A nanobody against a DUF488 domain-containing protein

The target is a DUF488 domain-containing protein from unclassified Candidatus Rokubacteria.

Target sequence, possibly a single domain of the protein: MIRTKRIYEPGQIQDGNRVLVMRLWPRGIRKETVDLWLRDLGADPANIKAWKAGRLEWPEMRRRYLAGLRRPEAQASLAKLRALARLGRVTLLCSCEDETRCHRGLLKQALNRAPRRTQKHAGGTDP

Starting nanobody, numbered sequentially along the chain: QVQLVESGGGLVQPGRSLRLSCAASGYNIFINKLAWYRQAPGKQRELVASIDPLGDTDYADSVKGRFTISRDNGKNTVYLQMNSLKPEDTAVYYCNVESLNYWGQGTQVTVSS

Folding the sequences together gives this model.
């Protein structure tokens, strides 16, 4: 089960595995606040900067983030999170205030999709 | 309520070994980053070793090659194997679920001839 939370909110037992998904370590946060730092699942800082400055609309920010998850290093981190989510609760952390306009919400949705197991030897399937 | 109980401390001679255990109840600790800290009298508490949910470990420079952190997920327990103990290893050792700030009561390790 995958949940999301702001990094600035205190840790709670129901958070389970607290995973930071930011490219850069957030200011004022101690290392022991998180269980894992998977920076390859963070949004591109240039896109975050453009989004915050109003130079990038949310649909395009969303599209760029989801496309970036196709990178091999991001896929490796996704596989790690899926394995951990089978063992217990995972809470994805970033600094954004609004989950619905943040990559941690998009990541939660992507992690809840199961890969299709069809015809591996006959060819690929859509992602 | 989450409880962490350390055991395995004691008085040993330099060069000997001890194995510390930290058993957890009320919570499944294997999904969190776990750490051993120590605090000697008059000193600040310091990180000794940690193990993350993926099994990756980290050690203080002063204990690398001598100490090994491990865990047994079936027993909900984290361990610290301490080999080649030195007098400077004398401290109270605490286990900790780092992201949730849960601490045990500690176990005393004294290395003295």
């Amino acid at each position: 089960m995958i949940r999301t939370k702001r990094i600035y909110e205190p840790g709670q037992i129901q958070d389970g595995n607290r995973v930071l998904v930011m490219r850069l370590w957030p200011r004022g946060i101690r290392k022991e606040t998180v269980d894992l730092w998977l920076r390859d699942l963070g949004a591109d800082p240039a896109n975050i900067k453009a989004w915050k400055a109003g130079r990038l609309e949310w649909p395009e920010m969303r599209r760029r983030y989801l496309a970036g998850l196709r990178r091999p290093e991001a896929q490796a981190s996704l596989a790690k999170l899926r394995a951990l989510a089978r063992l217990g609760r995972v809470t994805l952390l970033c600094s954004c205030e609004d989950e619905t306009r943040c990559h941690r919400g998009l990541l939660k949705q992507a992690l809840n999709r199961a890969p299709r197991r069809t015809q591996k030897h006959a060819g690929g399937t859509d992602p | 309520q989450v409880q962490l109980v350390e055991s395995g401390g004691g008085l040993v001679q330099p060069g000997r070994s001890l194995r510390l255990s930290c058993a957890a109840s009320g919570y499944n600790i294997f999904i969190n980053k776990l750490a051993w800290y120590r605090q000697a009298p008059g000193k600040q508490r310091e990180l000794v070793a940690s193990i993350d949910p993926l099994g990756d470990t980290d050690y203080a420079d002063s204990v690398k090659g001598r100490f090994t952190i491990s865990r047994d997920n079936g027993k909900n327990t984290v361990y610290l194997q301490m080999n080649s103990l030195k007098p400077e290893d004398t401290a109270v050792y605490y286990c900790n679920v780092e992201s949730l700030n849960y601490w045990g009561q500690g176990t005393q390790v004294t290395v003295s001839s």

All structures and binding outcomes here are computational predictions, and none has been measured.

The first variant is N32K/E98Q. The nanobody's N32, in CDR1, hydrogen-bonds to the target's D35 and G16 backbone, while E98, in CDR3, rests against the target's E32. The pair is predicted to be beneficial and becomes the working design. K32 keeps the backbone bond and forms a salt bridge with D35, and Q98 still meets E32. Gaining an attraction and removing a repulsion could both help, though their shares cannot be separated.

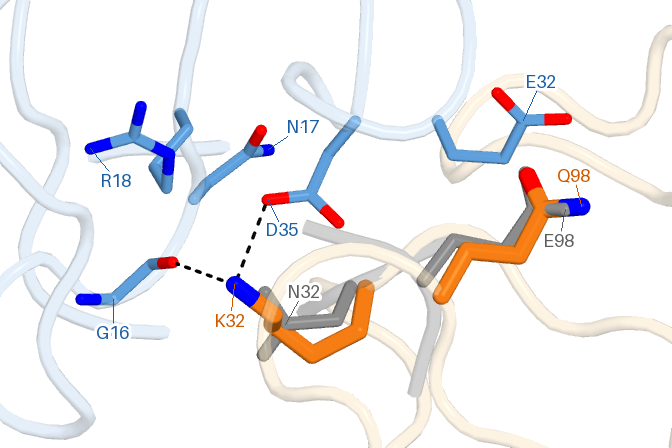
N32K/E98Q with target G16, N17, R18, E32 and D35, showing old side chains in gray, new ones in orange and target residues in blue. The close-ups each come from a single predicted structure, whose polar contacts are dashed; only those that persist from model to model count as bonds in the text.

L54E/Q98Y replaces a CDR2 leucine lying against the target's L36, K80 and L84, along with the glutamine beside target E32. The variant is predicted to bind much more weakly, and no reliable bound arrangement emerges. Placing a charge in a largely nonpolar patch is a plausible cause, although the tyrosine may contribute.

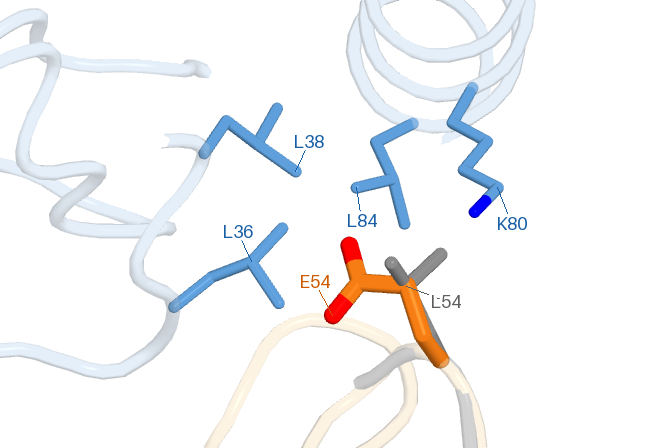
L54E, laid onto the earlier design's pose, with target L36, L38, K80 and L84.

K32H/D52N alters the salt-bridging lysine and a CDR2 aspartate that touches target L36. The predicted effect is neutral, so the working design stays. H32 hydrogen-bonds to D35 but lacks the salt bridge and the G16 bond, and N52 only grazes D35 and L36. Histidine may be an adequate substitute, or a loss at one position may offset a gain at the other.

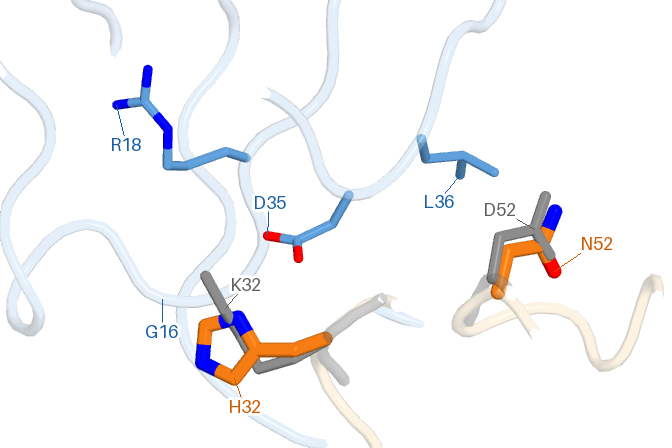
K32H/D52N with target G16, R18, D35 and L36.

S99Y enlarges a CDR3 serine that hydrogen-bonds to target D35 and pairs backbone to backbone with target E32. The mutation is predicted to be deleterious. Tyrosine loses both bonds, instead touching the target's G11, R18 and T33 and bonding to the G11 backbone. These new contacts apparently do not make up for the serine's close polar fit.

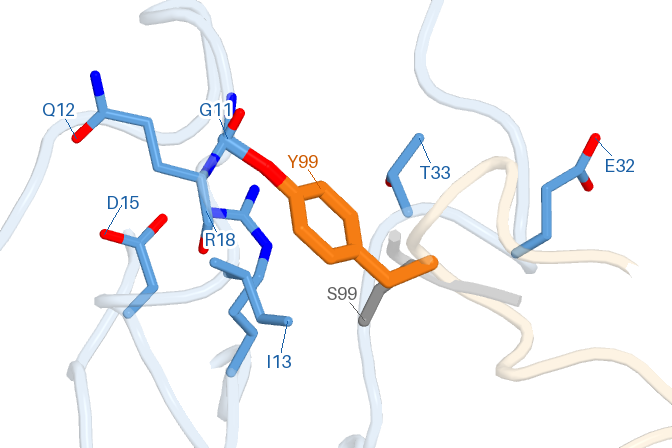
S99Y with target G11, Q12, I13, D15, R18, E32 and T33.

N28L/S99N changes the same serine and a CDR1 asparagine that just brushes target L87. Much weaker binding is predicted. L28 finds no lasting contact, while N99 bonds to the backbone of target E32 and T33 but gives up D35. Losing the serine's bonding pattern may again be costly, though N28L could share responsibility.

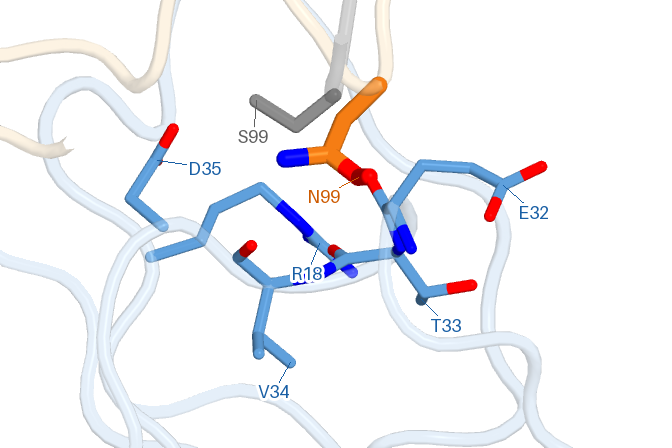
S99N with target R18, E32, T33, V34 and D35.

In K33S/L54F, the CDR1 lysine being replaced lies against target D35 and bonds to it through its own backbone, and the leucine is the one on target L36, K80 and L84. This variant is predicted to bind more weakly. S33 stays bonded to D35, whereas F54 trades L36 for A83 and the nanobody's P53 slips off D35. The loss of positive charge or a poorer fit of the ring could be responsible.

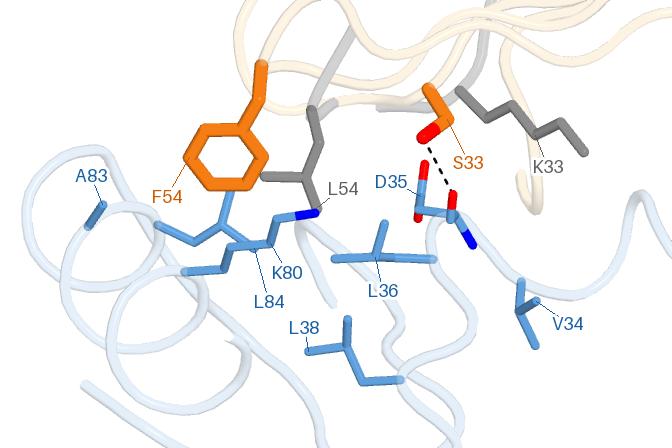
K33S/L54F with target V34, D35, L36, L38, K80, A83 and L84.

P53Y replaces the CDR2 proline that sits on the target's D35 and L36. It is predicted to be strongly deleterious, and the complex cannot be modelled with confidence. The large ring may not fit here, and the loop may also need proline's rigidity.

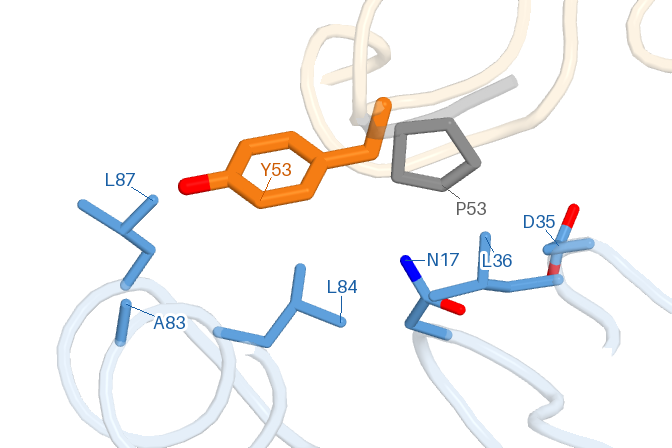
P53Y with target N17, D35, L36, A83, L84 and L87.

K33Q changes only the lysine that lies against and backbone-bonds to target D35. The prediction is for weaker binding. The backbone bond survives, but nanobody residues 32, 33 and 53 all stop packing against D35, and L54 leaves target L36. Lysine's length and charge probably help seat both loops around the aspartate, even without a salt bridge of its own.

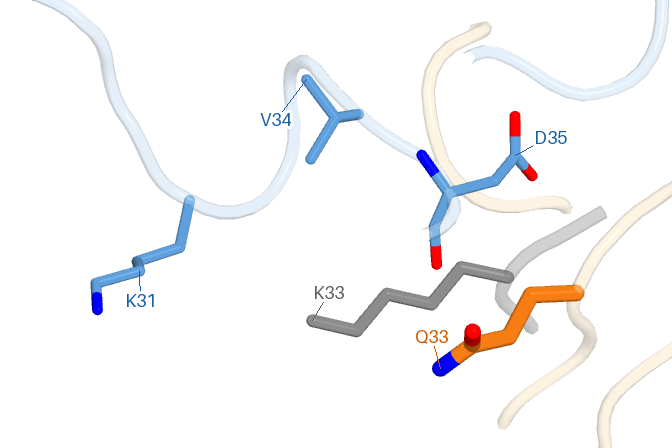
K33Q with target K31, V34 and D35.

P53H puts an imidazole in place of the proline on target D35 and L36. The variant is predicted to bind far more weakly, with no dependable pose. Together with the tyrosine result, this suggests a need for compactness or for proline's backbone constraint.

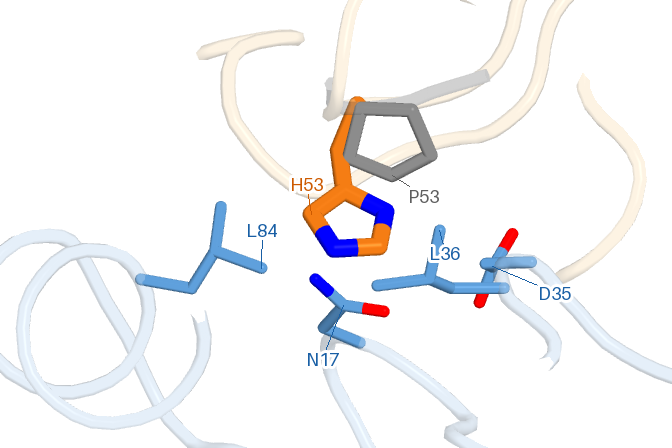
P53H, laid onto the earlier design's pose, with target N17, D35, L36 and L84.

L54E/S99T alters the leucine on target L36, K80 and L84 and the serine bonded to target E32 and D35. The combination is predicted to be highly deleterious and yields no credible complex. Both variants containing L54E behave this way, which casts suspicion on the glutamate and leaves the effect of threonine unresolved.

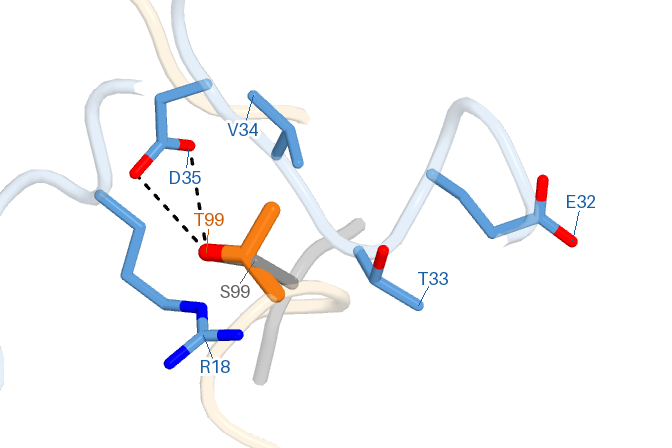
S99T with target R18, E32, T33, V34 and D35.

I31L/D52N swaps a CDR1 isoleucine touching target G16 and L87 for its isomer, and neutralizes the aspartate beside target L36. Predicted to bind more tightly, this variant becomes the working design. L31 reaches the target's N17, L84, L87 and G88, while N52 makes only glancing contact. Leucine branches farther from the backbone and may fill this surface better, but removing a negative charge near D35 could also help.

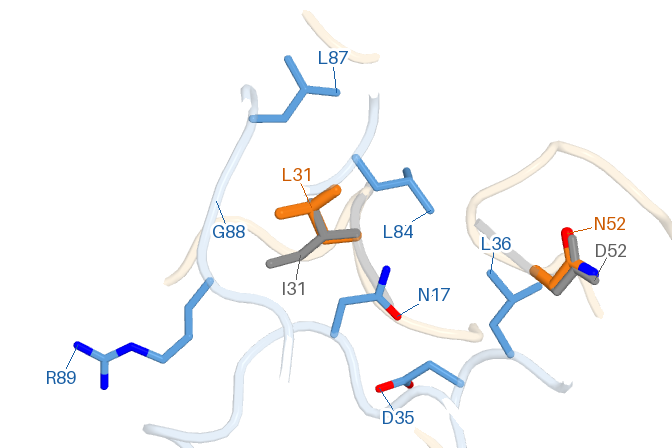
I31L/D52N with target N17, D35, L36, L84, L87, G88 and R89.

F30Y/Y102V changes two aromatic residues, F30 of CDR1 on target L87 and Y102 of CDR3 on target I13. The pair is predicted to be neutral and is not carried forward. Y30 still touches L87, while V102 has no persistent contact. Unless the effects cancel, the ring at position 102 appears to contribute little.

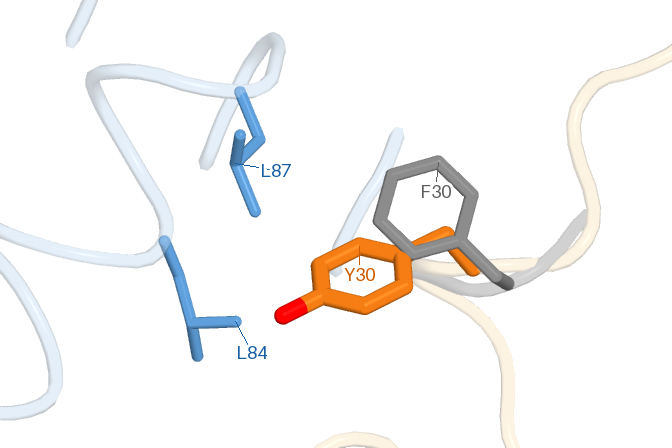
F30Y with target L84 and L87.

Y27N/L31N replaces a CDR1 tyrosine that packs against target I13 and bonds to its backbone, plus the leucine spanning target N17, L84, L87 and G88. Binding is predicted to be much weaker. N27 touches I13 without the hydrogen bond, and N31 retains only N17. Both small polar residues probably leave nonpolar surface poorly covered.

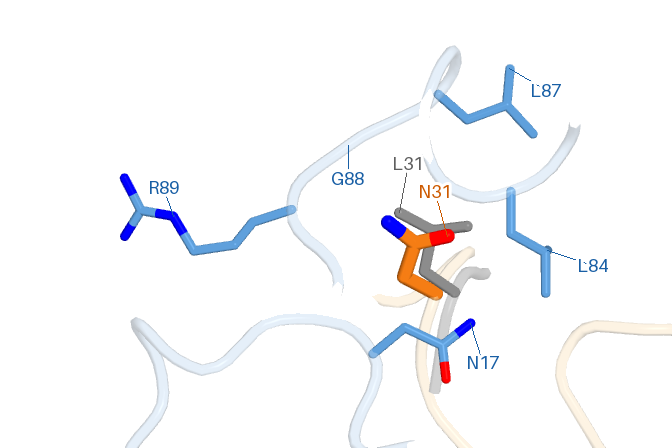
L31N with target N17, L84, L87, G88 and R89.

N52R/Y102S mutates the asparagine at the edge of target D35 and L36 and the tyrosine on target I13. A strongly deleterious effect is predicted, and no convincing pose is found. Since position 102 lost its ring earlier without evident cost, the bulky arginine is the likelier cause, though neither mutation is tested alone.

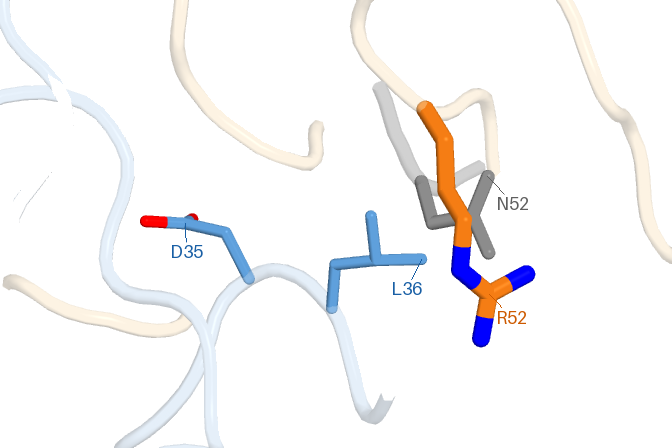
N52R with target D35 and L36.

Y27H exchanges the tyrosine that covers and hydrogen-bonds to target I13 for a smaller ring. It is predicted to bind more weakly. Histidine keeps the packing but, like asparagine, loses the bond to the I13 backbone, suggesting that tyrosine's reach and hydroxyl matter.

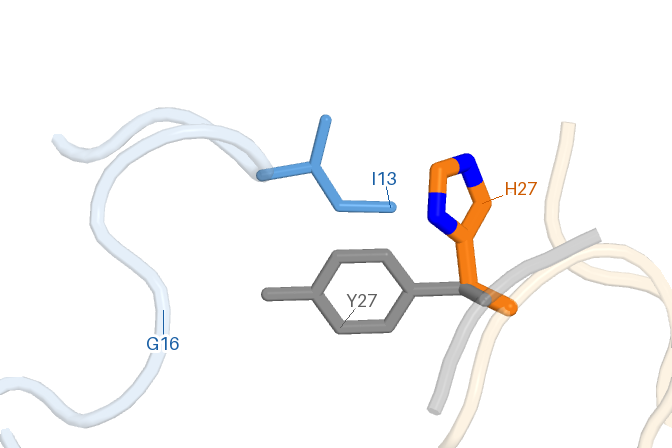
Y27H with target I13 and G16.

F30V shrinks the phenylalanine resting on target L87. The mutation is predicted to be beneficial and joins the working design. Valine touches the same leucine, so the contacts do not explain the gain. A smaller side chain may simply let CDR1 settle more comfortably.

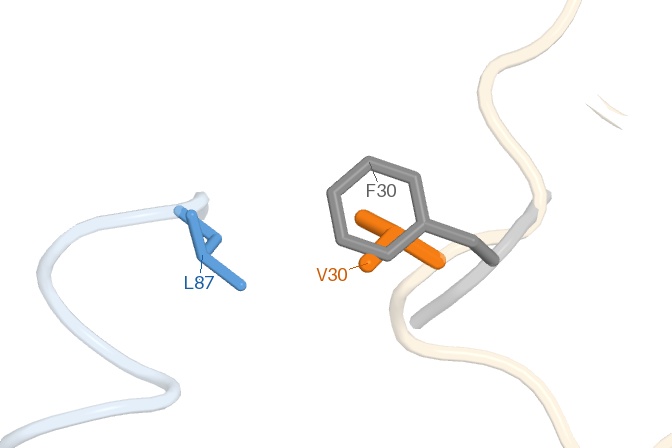
F30V with target L87.

L54Q puts an uncharged polar residue in place of the leucine on target L36, K80 and L84. This variant is predicted to bind much more weakly and is set aside. Glutamine keeps L36 and K80 but loses L84. Considered with the glutamate and phenylalanine variants, this suggests that the patch needs both leucine's nonpolar character and its shape.

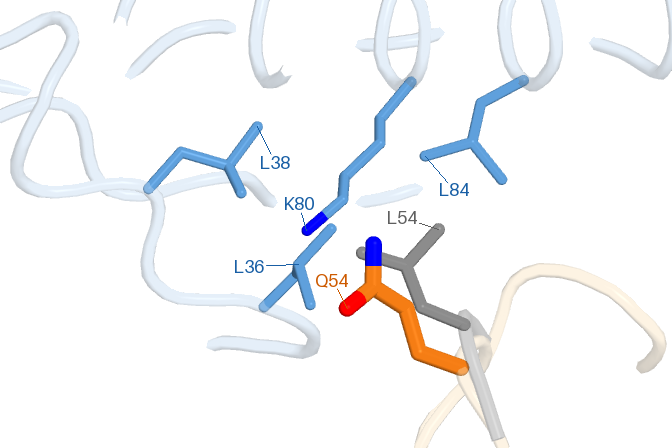
L54Q with target L36, L38, K80 and L84.

The best design overall carries F30V/I31L/N32K/D52N/E98Q. It has a confidently modelled interface and is predicted to bind much more tightly than the starting nanobody.

Final sequence: QVQLVESGGGLVQPGRSLRLSCAASGYNIVLKKLAWYRQAPGKQRELVASINPLGDTDYADSVKGRFTISRDNGKNTVYLQMNSLKPEDTAVYYCNVQSLNYWGQGTQVTVSS

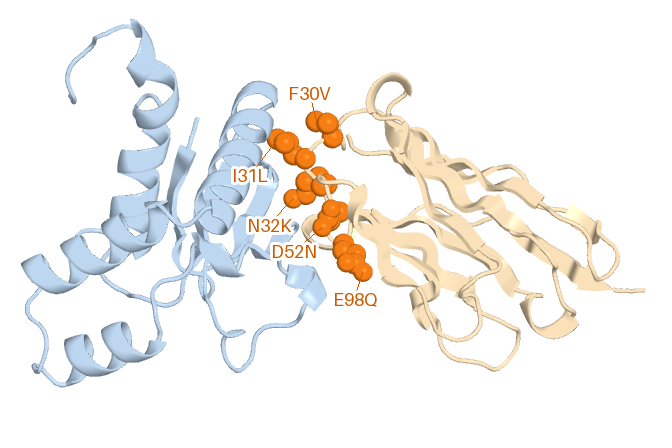
The whole final complex, with the target in pale blue, the nanobody in pale orange and side chains that differ from the start as orange spheres.

The predictions favor a binder that surrounds the target's D35 with complementary groups: a salt-bridging lysine at position 32, another lysine at 33, and a small serine at 99 that also pairs with the backbone of target E32. Neutral amides at binder positions 52 and 98 suit these acidic surroundings, although each improved the prediction only alongside another mutation.

On the nonpolar surface formed by target L36, L84 and L87, the predictions favor leucines at binder positions 31 and 54, proline at 53 and a compact valine at 30. Target I13 is best served by tyrosine at 27, which supplies both packing and a hydrogen bond, while position 102 seems more tolerant. They disfavor polar residues at 31 or 54, aromatic rings at 53, larger residues at 99, loss of the lysine at 33 and, less certainly, arginine at 52.